# Binding a glycine- and serine-rich face of an oxidoreductase

A serine that follows a pair of glycines marks this site on an oxidoreductase from Alphaproteobacteria. It lies on a strand with few large side chains, where a binder finds mostly backbone and hydroxyl groups, with leucines and valines nearby.

Target sequence, possibly one domain of the protein: MKATTVLMAGLLASAFATSALAQSATGGTGGSAAVGGTSASTLGVGATSQGSSALGVGGSAAGGAHQNVNSNVSNGGASGNLNGHAKAQANEGGTFSKSMTHTKVHKGEVSSRTKTMAHEPGGPPIKSTTGVSTGQ

Starting design, a 70-residue minibinder: GRIERGRIGDYPYVMEFDDASDDLLRAYVIIDVRGRRMPMDMVLAKRGHEILIRFHIKQQIRDHLRALQQ

Folding the sequences together gives this model.
């Protein structure tokens, strides 16, 4: 049994953004949370080049008695605009790991934000927020 | 929808694709990470989807492995 290992909550987050004068941009964020045998991760990546846009979001969860993953991308109202979000959560009783990522491509720019949370009963939750935006 | 089986490193996965719209693809993936099932849900542009899917799967495996080894 690795009981001592699972007492440590872990959070991981990353972000990147790149812009170029040739009207291309790439960016994204991601993160994960883990505690008490539960884990959850999300990631979003957006890209645009010369009026074309691409966006991908995804989430994953493992451990615990319950896992929930949900991802969606929608049209952002105008050509080349995209909005995406991903959520992931794993639960074991009052213990949970959770991650949420929102990424969008808007008017040739990419922005992304990831929030994570890890919690065990008897202590405060541990949280993280990471964000990036190209060209702003 | 369409089903693919694959592997990244030592980690097999099964992936089901569906059209989410004319321009968007939904992929639901089950990855086996050391006997644990890791469900994934992804939505992404159809253009360039193969590279983005593999990137997402790879990153999620890495994150969960790190979490399991604490």
């Amino acid at each position: 049994m690795k009981a001592t290992t699972v007492l440590m909550a872990g959070l991981l987050a990353s972000a990147f953004a790149t812009s170029a004068l040739a009207q291309s941009a790439t960016g994204g964020t991601g993160g994960s949370a883990a505690v008490g045998g539960t884990s959850a991760s999300t990631l979003g990546v957006g890209a645009t080049s010369q009026g074309s846009s691409a966006l991908g979001v995804g989430g994953s969860a493992a451990g615990g008695a319950h896992q929930n993953v949900n991802s969606n991308v929608s049209n952002g109202g105008a050509s080349g605009n995209l909005n995406g979000h991903a959520k992931a959560q794993a639960n074991e009783g009052g213990t949970f790991s959770k991650s949420m990522t929102h990424t969008k491509v808007h008017k040739g720019e990419v922005s992304s934000r990831t929030k994570t949370m890890a919690h065990e009963p008897g202590g405060p939750p541990i949280k993280s927020t990471t964000g990036v935006s190209t060209g702003q | 929808g369409r089903i693919e089986r694959g592997r990244i490193g030592d980690y097999p996965y099964v992936m089901e694709f569906d059209d989410a719209s004319d321009d968007l693809l939904r992929a639901y993936v089950i990855i086996d990470v050391r006997g644990r099932r890791m469900p994934m849900d992804m939505v992404l542009a159809k253009r360039g989807h193969e590279i983005l899917i593999r990137f997402h799967i790879k990153q999620q495996i890495r994150d969960h492995l790190r979490a399991l080894q604490q």

The serine is target Ser60. The binder's fourth strand runs alongside it, pairing through backbone hydrogen bonds with target Leu55, Val57, Gly59 and Ala61. The binder's helix lies across target Ser39, Ser41, Leu43 and Val45, and its third strand reaches target Ser71 and Val73.

All structures and all gains or losses in binding described here are computed, and none has been checked by experiment. Each variant is made from the running best and compared with it.

## L24F

L24F gives a predicted gain. On the binder's third strand, Leu24 rests against target Val73. Phe24 keeps that contact and also reaches target Leu82, so the larger ring probably covers more of this hydrophobic patch. The variant becomes the running best.

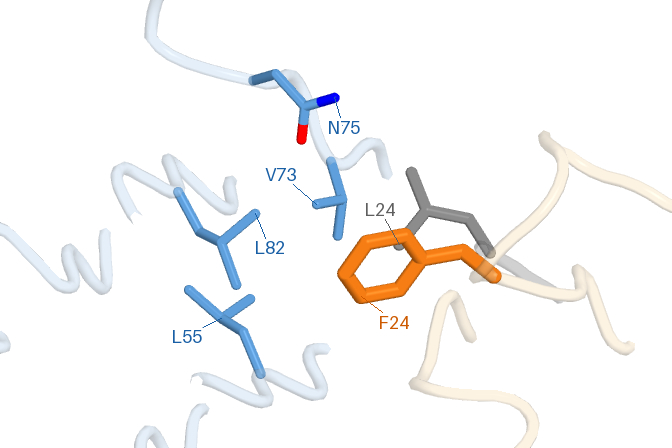
L24F with the old side chain in gray, the new one in orange, and target Leu55, Val73, Asn75 and Leu82 in blue. Each close-up shows one of several predicted models, with close polar atoms joined by dashes; the discussion ignores those that don't recur across predictions.

## R36K

With R36K, predicted binding is reduced. Arg36, on the binder's fourth strand, only grazes target Gly37, Ala62 and Gly63, while Lys36 has no lasting contact. The positive charge is conserved, which suggests that arginine's reach or its broad guanidinium group matters. The edit is dropped.

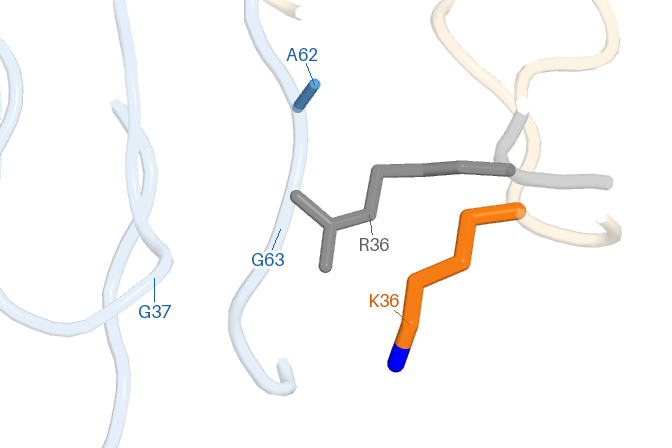
R36K near target Gly37, Ala62 and Gly63.

## F55W + D63E

F55W + D63E is a much poorer predicted binder. In the binder's helix, Phe55 lies against target Leu43, whereas Trp55 meets Val45 instead. Binder Asp63 sits against target Ser32, but the longer Glu63 only brushes Gly31, Ser32 and Ser41. Both edits add bulk and may unseat the helix, though their effects cannot be separated. Neither is kept.

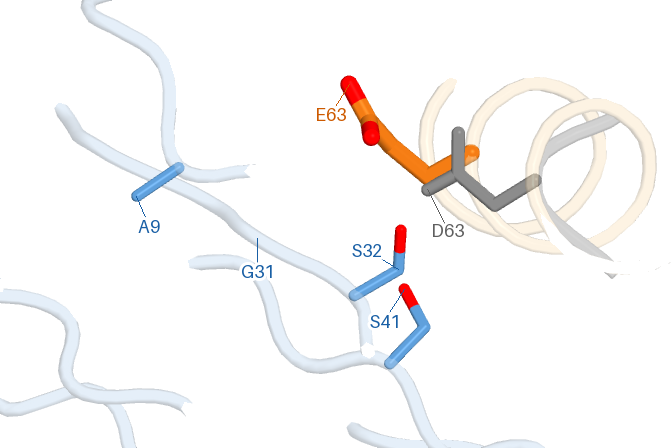
D63E among target Ala9, Gly31, Ser32 and Ser41.

## D63N

D63N leaves predicted binding essentially unchanged. Binder Asn63 keeps the aspartate's contact with target Ser32 and adds Ser41. An amide of similar size serves about as well, so the negative charge appears dispensable. The running best retains Asp63.

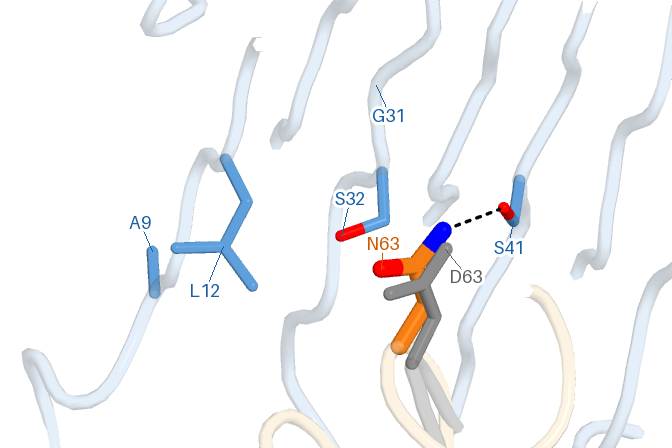
D63N with target Gly31, Ser32 and Ser41.

## V43L + R66Y

V43L + R66Y produces a large predicted loss. Binder Val43 pairs with the backbone of target Val57 and touches Ser71 and Val73, while Leu43 makes only a backbone hydrogen bond to Ser71. In the helix, replacing Arg66 with tyrosine trades target Leu7 for Met8.

The binder shifts, and its pairing with target Ala61 also breaks. Valine's branched shape favors strands, which may explain the disruption, but the tyrosine could contribute too. Both edits are discarded.

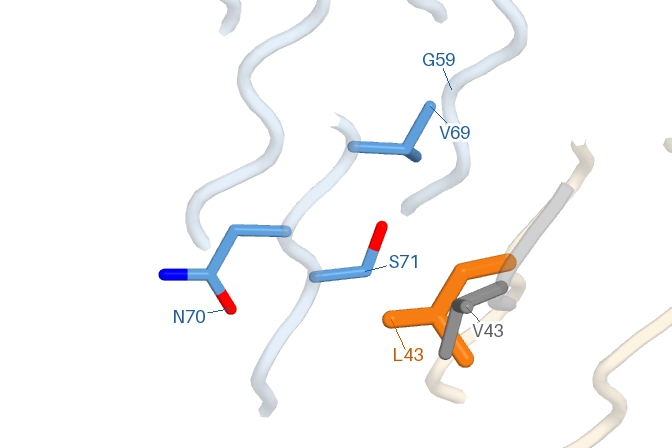
V43L near target Gly59, Val69, Asn70 and Ser71, with the old binder superimposed on the new pose.

## Q60M + H64K

The modelled interaction gets much weaker with Q60M + H64K. Binder Gln60 and His64, a helical turn apart, both hydrogen-bond to target Ser60. Met60 touches more of the target but lacks that bond. Lys64 holds on to target Ser39 while losing the histidine's contacts with Ala40, Ser60 and Ala61.

Strand pairing at target Ala61 is lost as well. Extra surface contact seems a poor substitute for this polar network, and the pair is not kept.

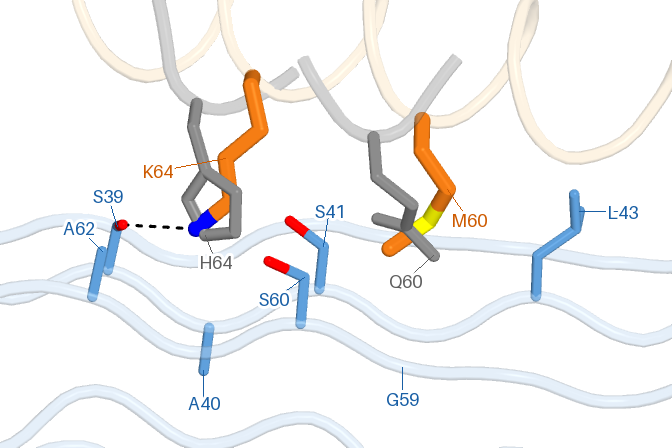
Q60M and H64K around target Ser39, Ala40, Ser41, Gly59 and Ser60.

## M42F + L44K

M42F + L44K sharply reduces predicted binding. On the binder's fourth strand, Met42 and Leu44 cover target Gly58 and Gly56. Phe42 still covers Gly58, but Lys44 only skims Leu55 and Gly56, and binder Phe24 loses target Leu82. Glycine leaves bare backbone that may suit a nonpolar neighbor better than a charged one, although either edit could be responsible. The running best stands.

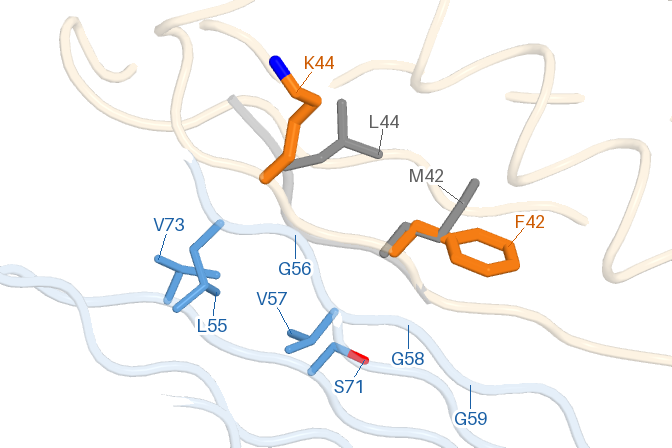
M42F and L44K along target Leu55, Gly56, Val57 and Gly58.

## M40V

M40V is a poorer predicted binder. Both methionine and valine touch target Ser60 from this position on the binder's fourth strand, so the contacts do not explain the loss. Met40 stays.

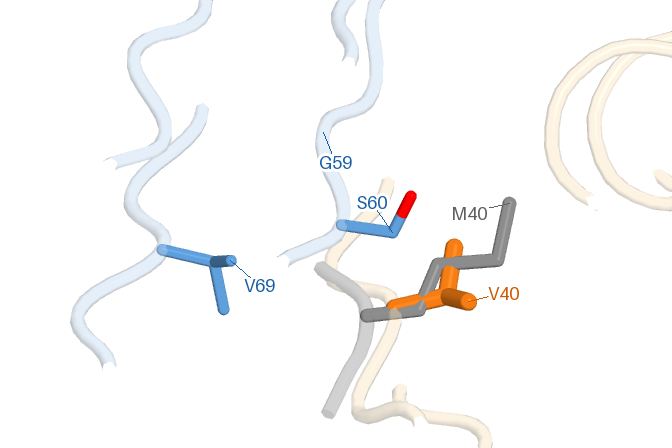
M40V beside target Gly59, Ser60 and Val69.

## P39R

P39R improves predicted binding. Like the proline, binder Arg39 pairs with the backbone of target Ala61, and it adds a hydrogen bond to target Gln67. Nearby, binder Arg36 settles against target Ala62. The gain may come from the new bond or from removing proline, whose ring constrains the backbone and fits poorly in a regular strand. This is the new running best.

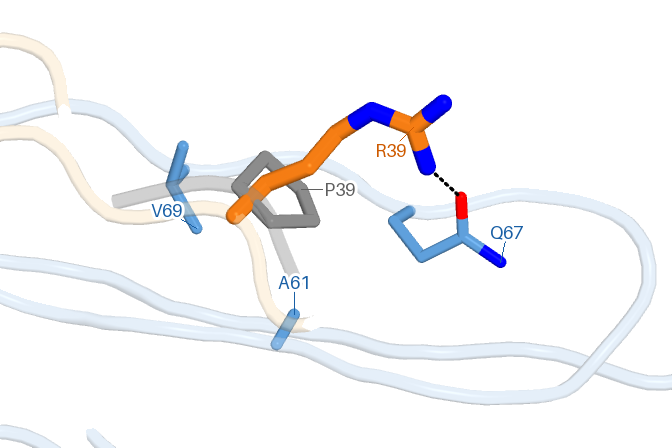
P39R with target Ala61, Gln67 and Val69.

## R36F

A large predicted loss follows R36F. In the running best, binder Arg36 touches target Ala62 and hydrogen-bonds to the backbone of Gly37. Phe36 keeps the contact but cannot donate that bond. Since lysine also falls short, the position seems to favor guanidinium over charge or bulk alone. Arg36 is retained.

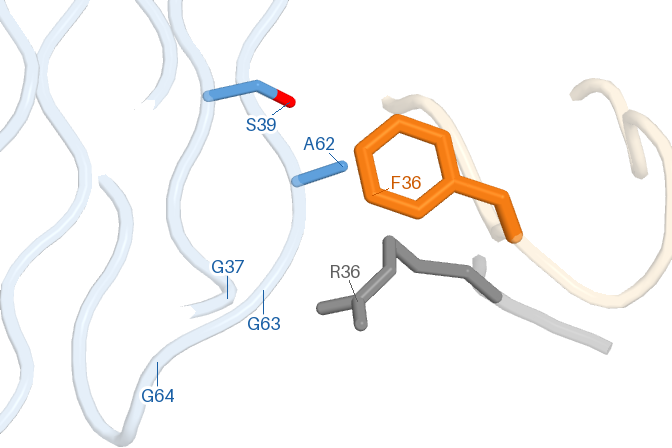
R36F near target Gly37, Ser39, Ala62 and Gly63.

## R37L

R37L weakens the modelled interaction. Arg37, on the binder's fourth strand, has only glancing contact with target Ala61, Ala62 and Gly63, and Leu37 is similarly distant. The effect may be indirect, since binder Arg39 loses its bond to target Gln67 and binder Phe24 loses touch with target Leu55. The edit is set aside.

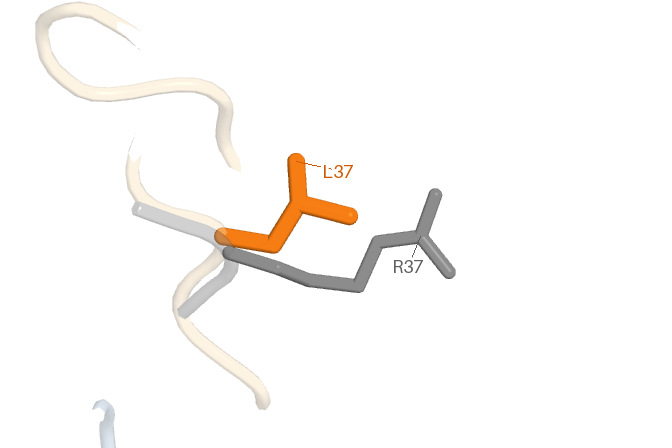
R37L, with no target residue close enough to be drawn.

## M42A

With M42A, predicted binding falls steeply. Binder Met42 lies over target Gly58, but Ala42 scarcely reaches it. Along the same strand, binder Arg39 loses its bond to target Gln67, and binder Asp41 its bond to the backbone of target Ser71. Opposite a glycine, the binder probably has to supply the bulk, and a methyl group offers too little. Met42 stays.

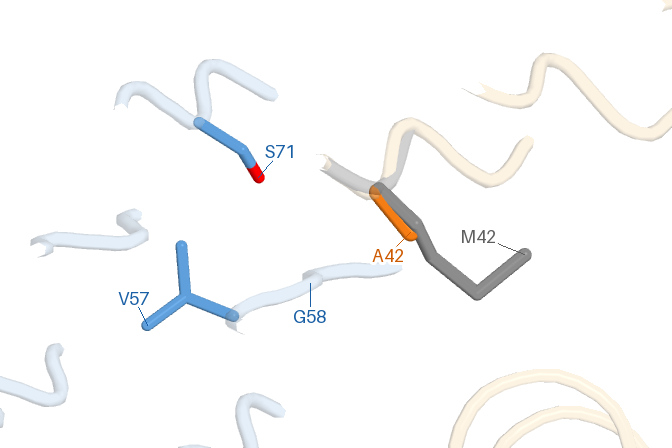
M42A facing target Val57, Gly58 and Ser71.

## Q59F + Q60H

Q59F + Q60H is a far poorer predicted binder. In the helix, Gln59 leans on target Leu43, while Gln60 hydrogen-bonds to target Ser60 and the backbone of Gly58 and Ser60. With both edits the binder moves, leaving Phe59 without a stable partner and His60 just grazing target Leu43. The rings may fit poorly where flexible amides sit, but this variant cannot apportion the blame. Neither is carried forward.

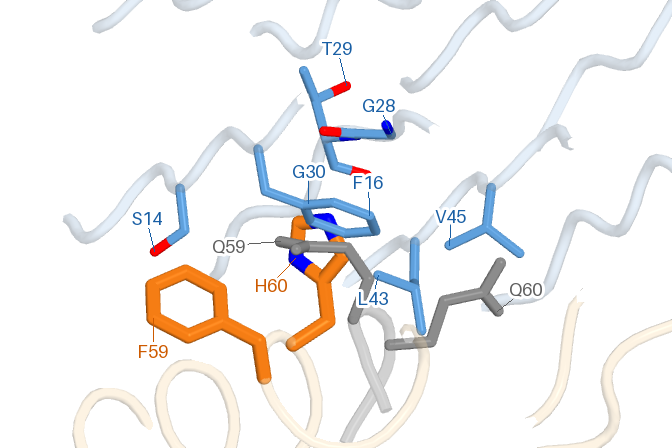
Q59F and Q60H near target Gly28, Thr29, Gly30, Leu43 and Val45, with the old binder superimposed on the new pose.

## Q60H

Q60H alone gives a large predicted loss. Binder His60 hydrogen-bonds to target Ser41 and the backbone of Gly58, but it loses the glutamine's bonds to Ser60. The binder shifts, and its Phe55 leaves target Leu43.

This edit is therefore enough for a large loss without Q59F. Every replacement of binder Gln60 gives up hydrogen bonding to target Ser60, suggesting that glutamine's length and amide geometry suit the site. It remains in place.

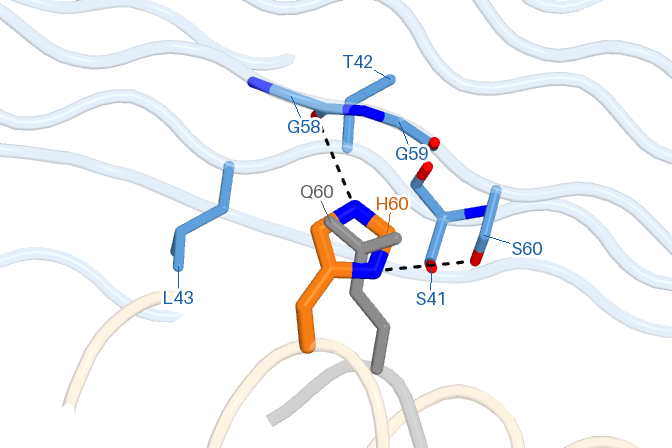
Q60H among target Ser41, Thr42, Gly58, Gly59 and Ser60.

## M38V + H56Q

M38V + H56Q makes the modelled interaction stronger. On the binder's fourth strand, Met38 rests on target Ser60, whereas Val38 makes only light contact. In the helix, His56 touches target Leu43 and Val57. Gln56 keeps the Leu43 contact and hydrogen-bonds to the backbone of target Leu43 and Gly56.

An amide can both donate and accept hydrogen bonds, which suits exposed backbone, while valine may steady the strand. Neither edit is tested alone, so the credit belongs to the pair. Both enter the running best.

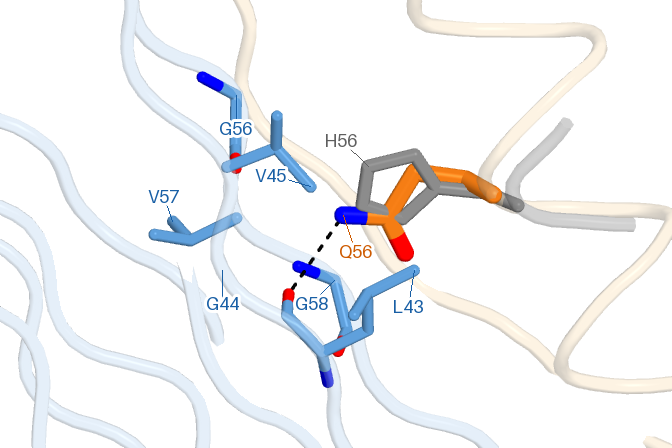
H56Q with target Leu43, Gly44, Gly56 and Val57.

## M40Y + Q56R

Predicted binding is greatly reduced by M40Y + Q56R. The binder adopts a different pose, with Tyr40 against target Leu43, Val57 and Gly58 instead of the methionine's partner, Ser60. Binder Arg56 lacks the glutamine's backbone bonds and only brushes target Thr26. Either larger side chain might be incompatible with the earlier arrangement. Both are dropped.

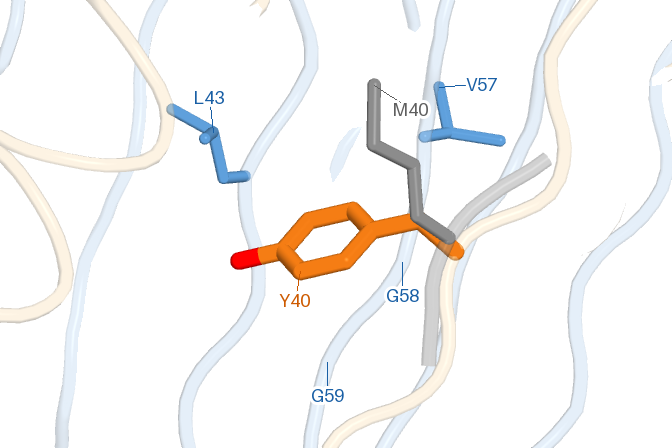
M40Y near target Leu43, Val57, Gly58 and Gly59, with the old binder superimposed on the new pose.

## The resulting design

The best design carries L24F + M38V + P39R + H56Q. It is a far better predicted binder than the starting design, and its interface is modelled with confidence.

Final sequence: GRIERGRIGDYPYVMEFDDASDDFLRAYVIIDVRGRRVRMDMVLAKRGHEILIRFQIKQQIRDHLRALQQ

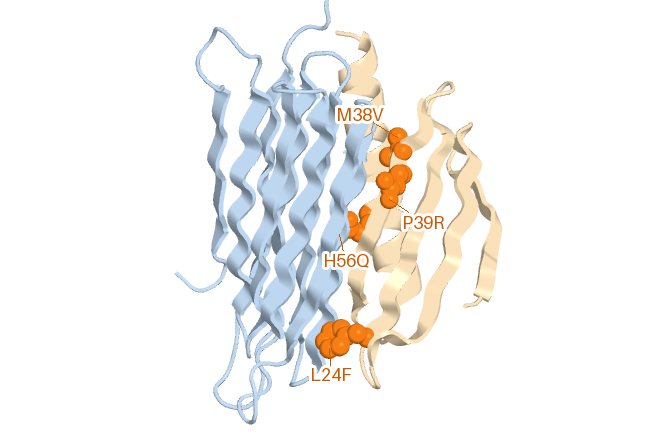
The final complex, with the target in pale blue, the binder in pale orange, and side chains that differ from the start as orange spheres.

## What this target wants from a binder

The predictions favor a strand that pairs with the target backbone from Leu55 to Ala61, through binder positions 39, 41, 43 and 45. Along it, they prefer methionine at 40 and 42 and arginine at 36, 37 and 39. The bond from binder Arg39 to target Gln67 is absent in the final model, so it may not be what makes that arginine useful. At binder position 24, phenylalanine suits the patch formed by target Val73 and Leu82.

On the helix, the predictions favor well-fitted polar side chains. Binder Gln56 bonds to exposed target backbone, Gln60 and His64 engage target Ser39, Ser41 and Ser60, and position 63 accepts aspartate or asparagine. Binder Leu52 and Phe55 provide nonpolar cover for target Leu43 and Val45. The support for Phe55, Gln56 and His64, as for Val38, Val43 and Leu44 on the strand, comes only from paired edits.

The predictions argue against shortening the binder's strand methionines, replacing its Arg36 or Gln60, and making changes that disturb the strand pairing. Added bulk appears to help where a hydrophobic patch can receive it, but the variants that enlarge helix side chains all bring predicted losses.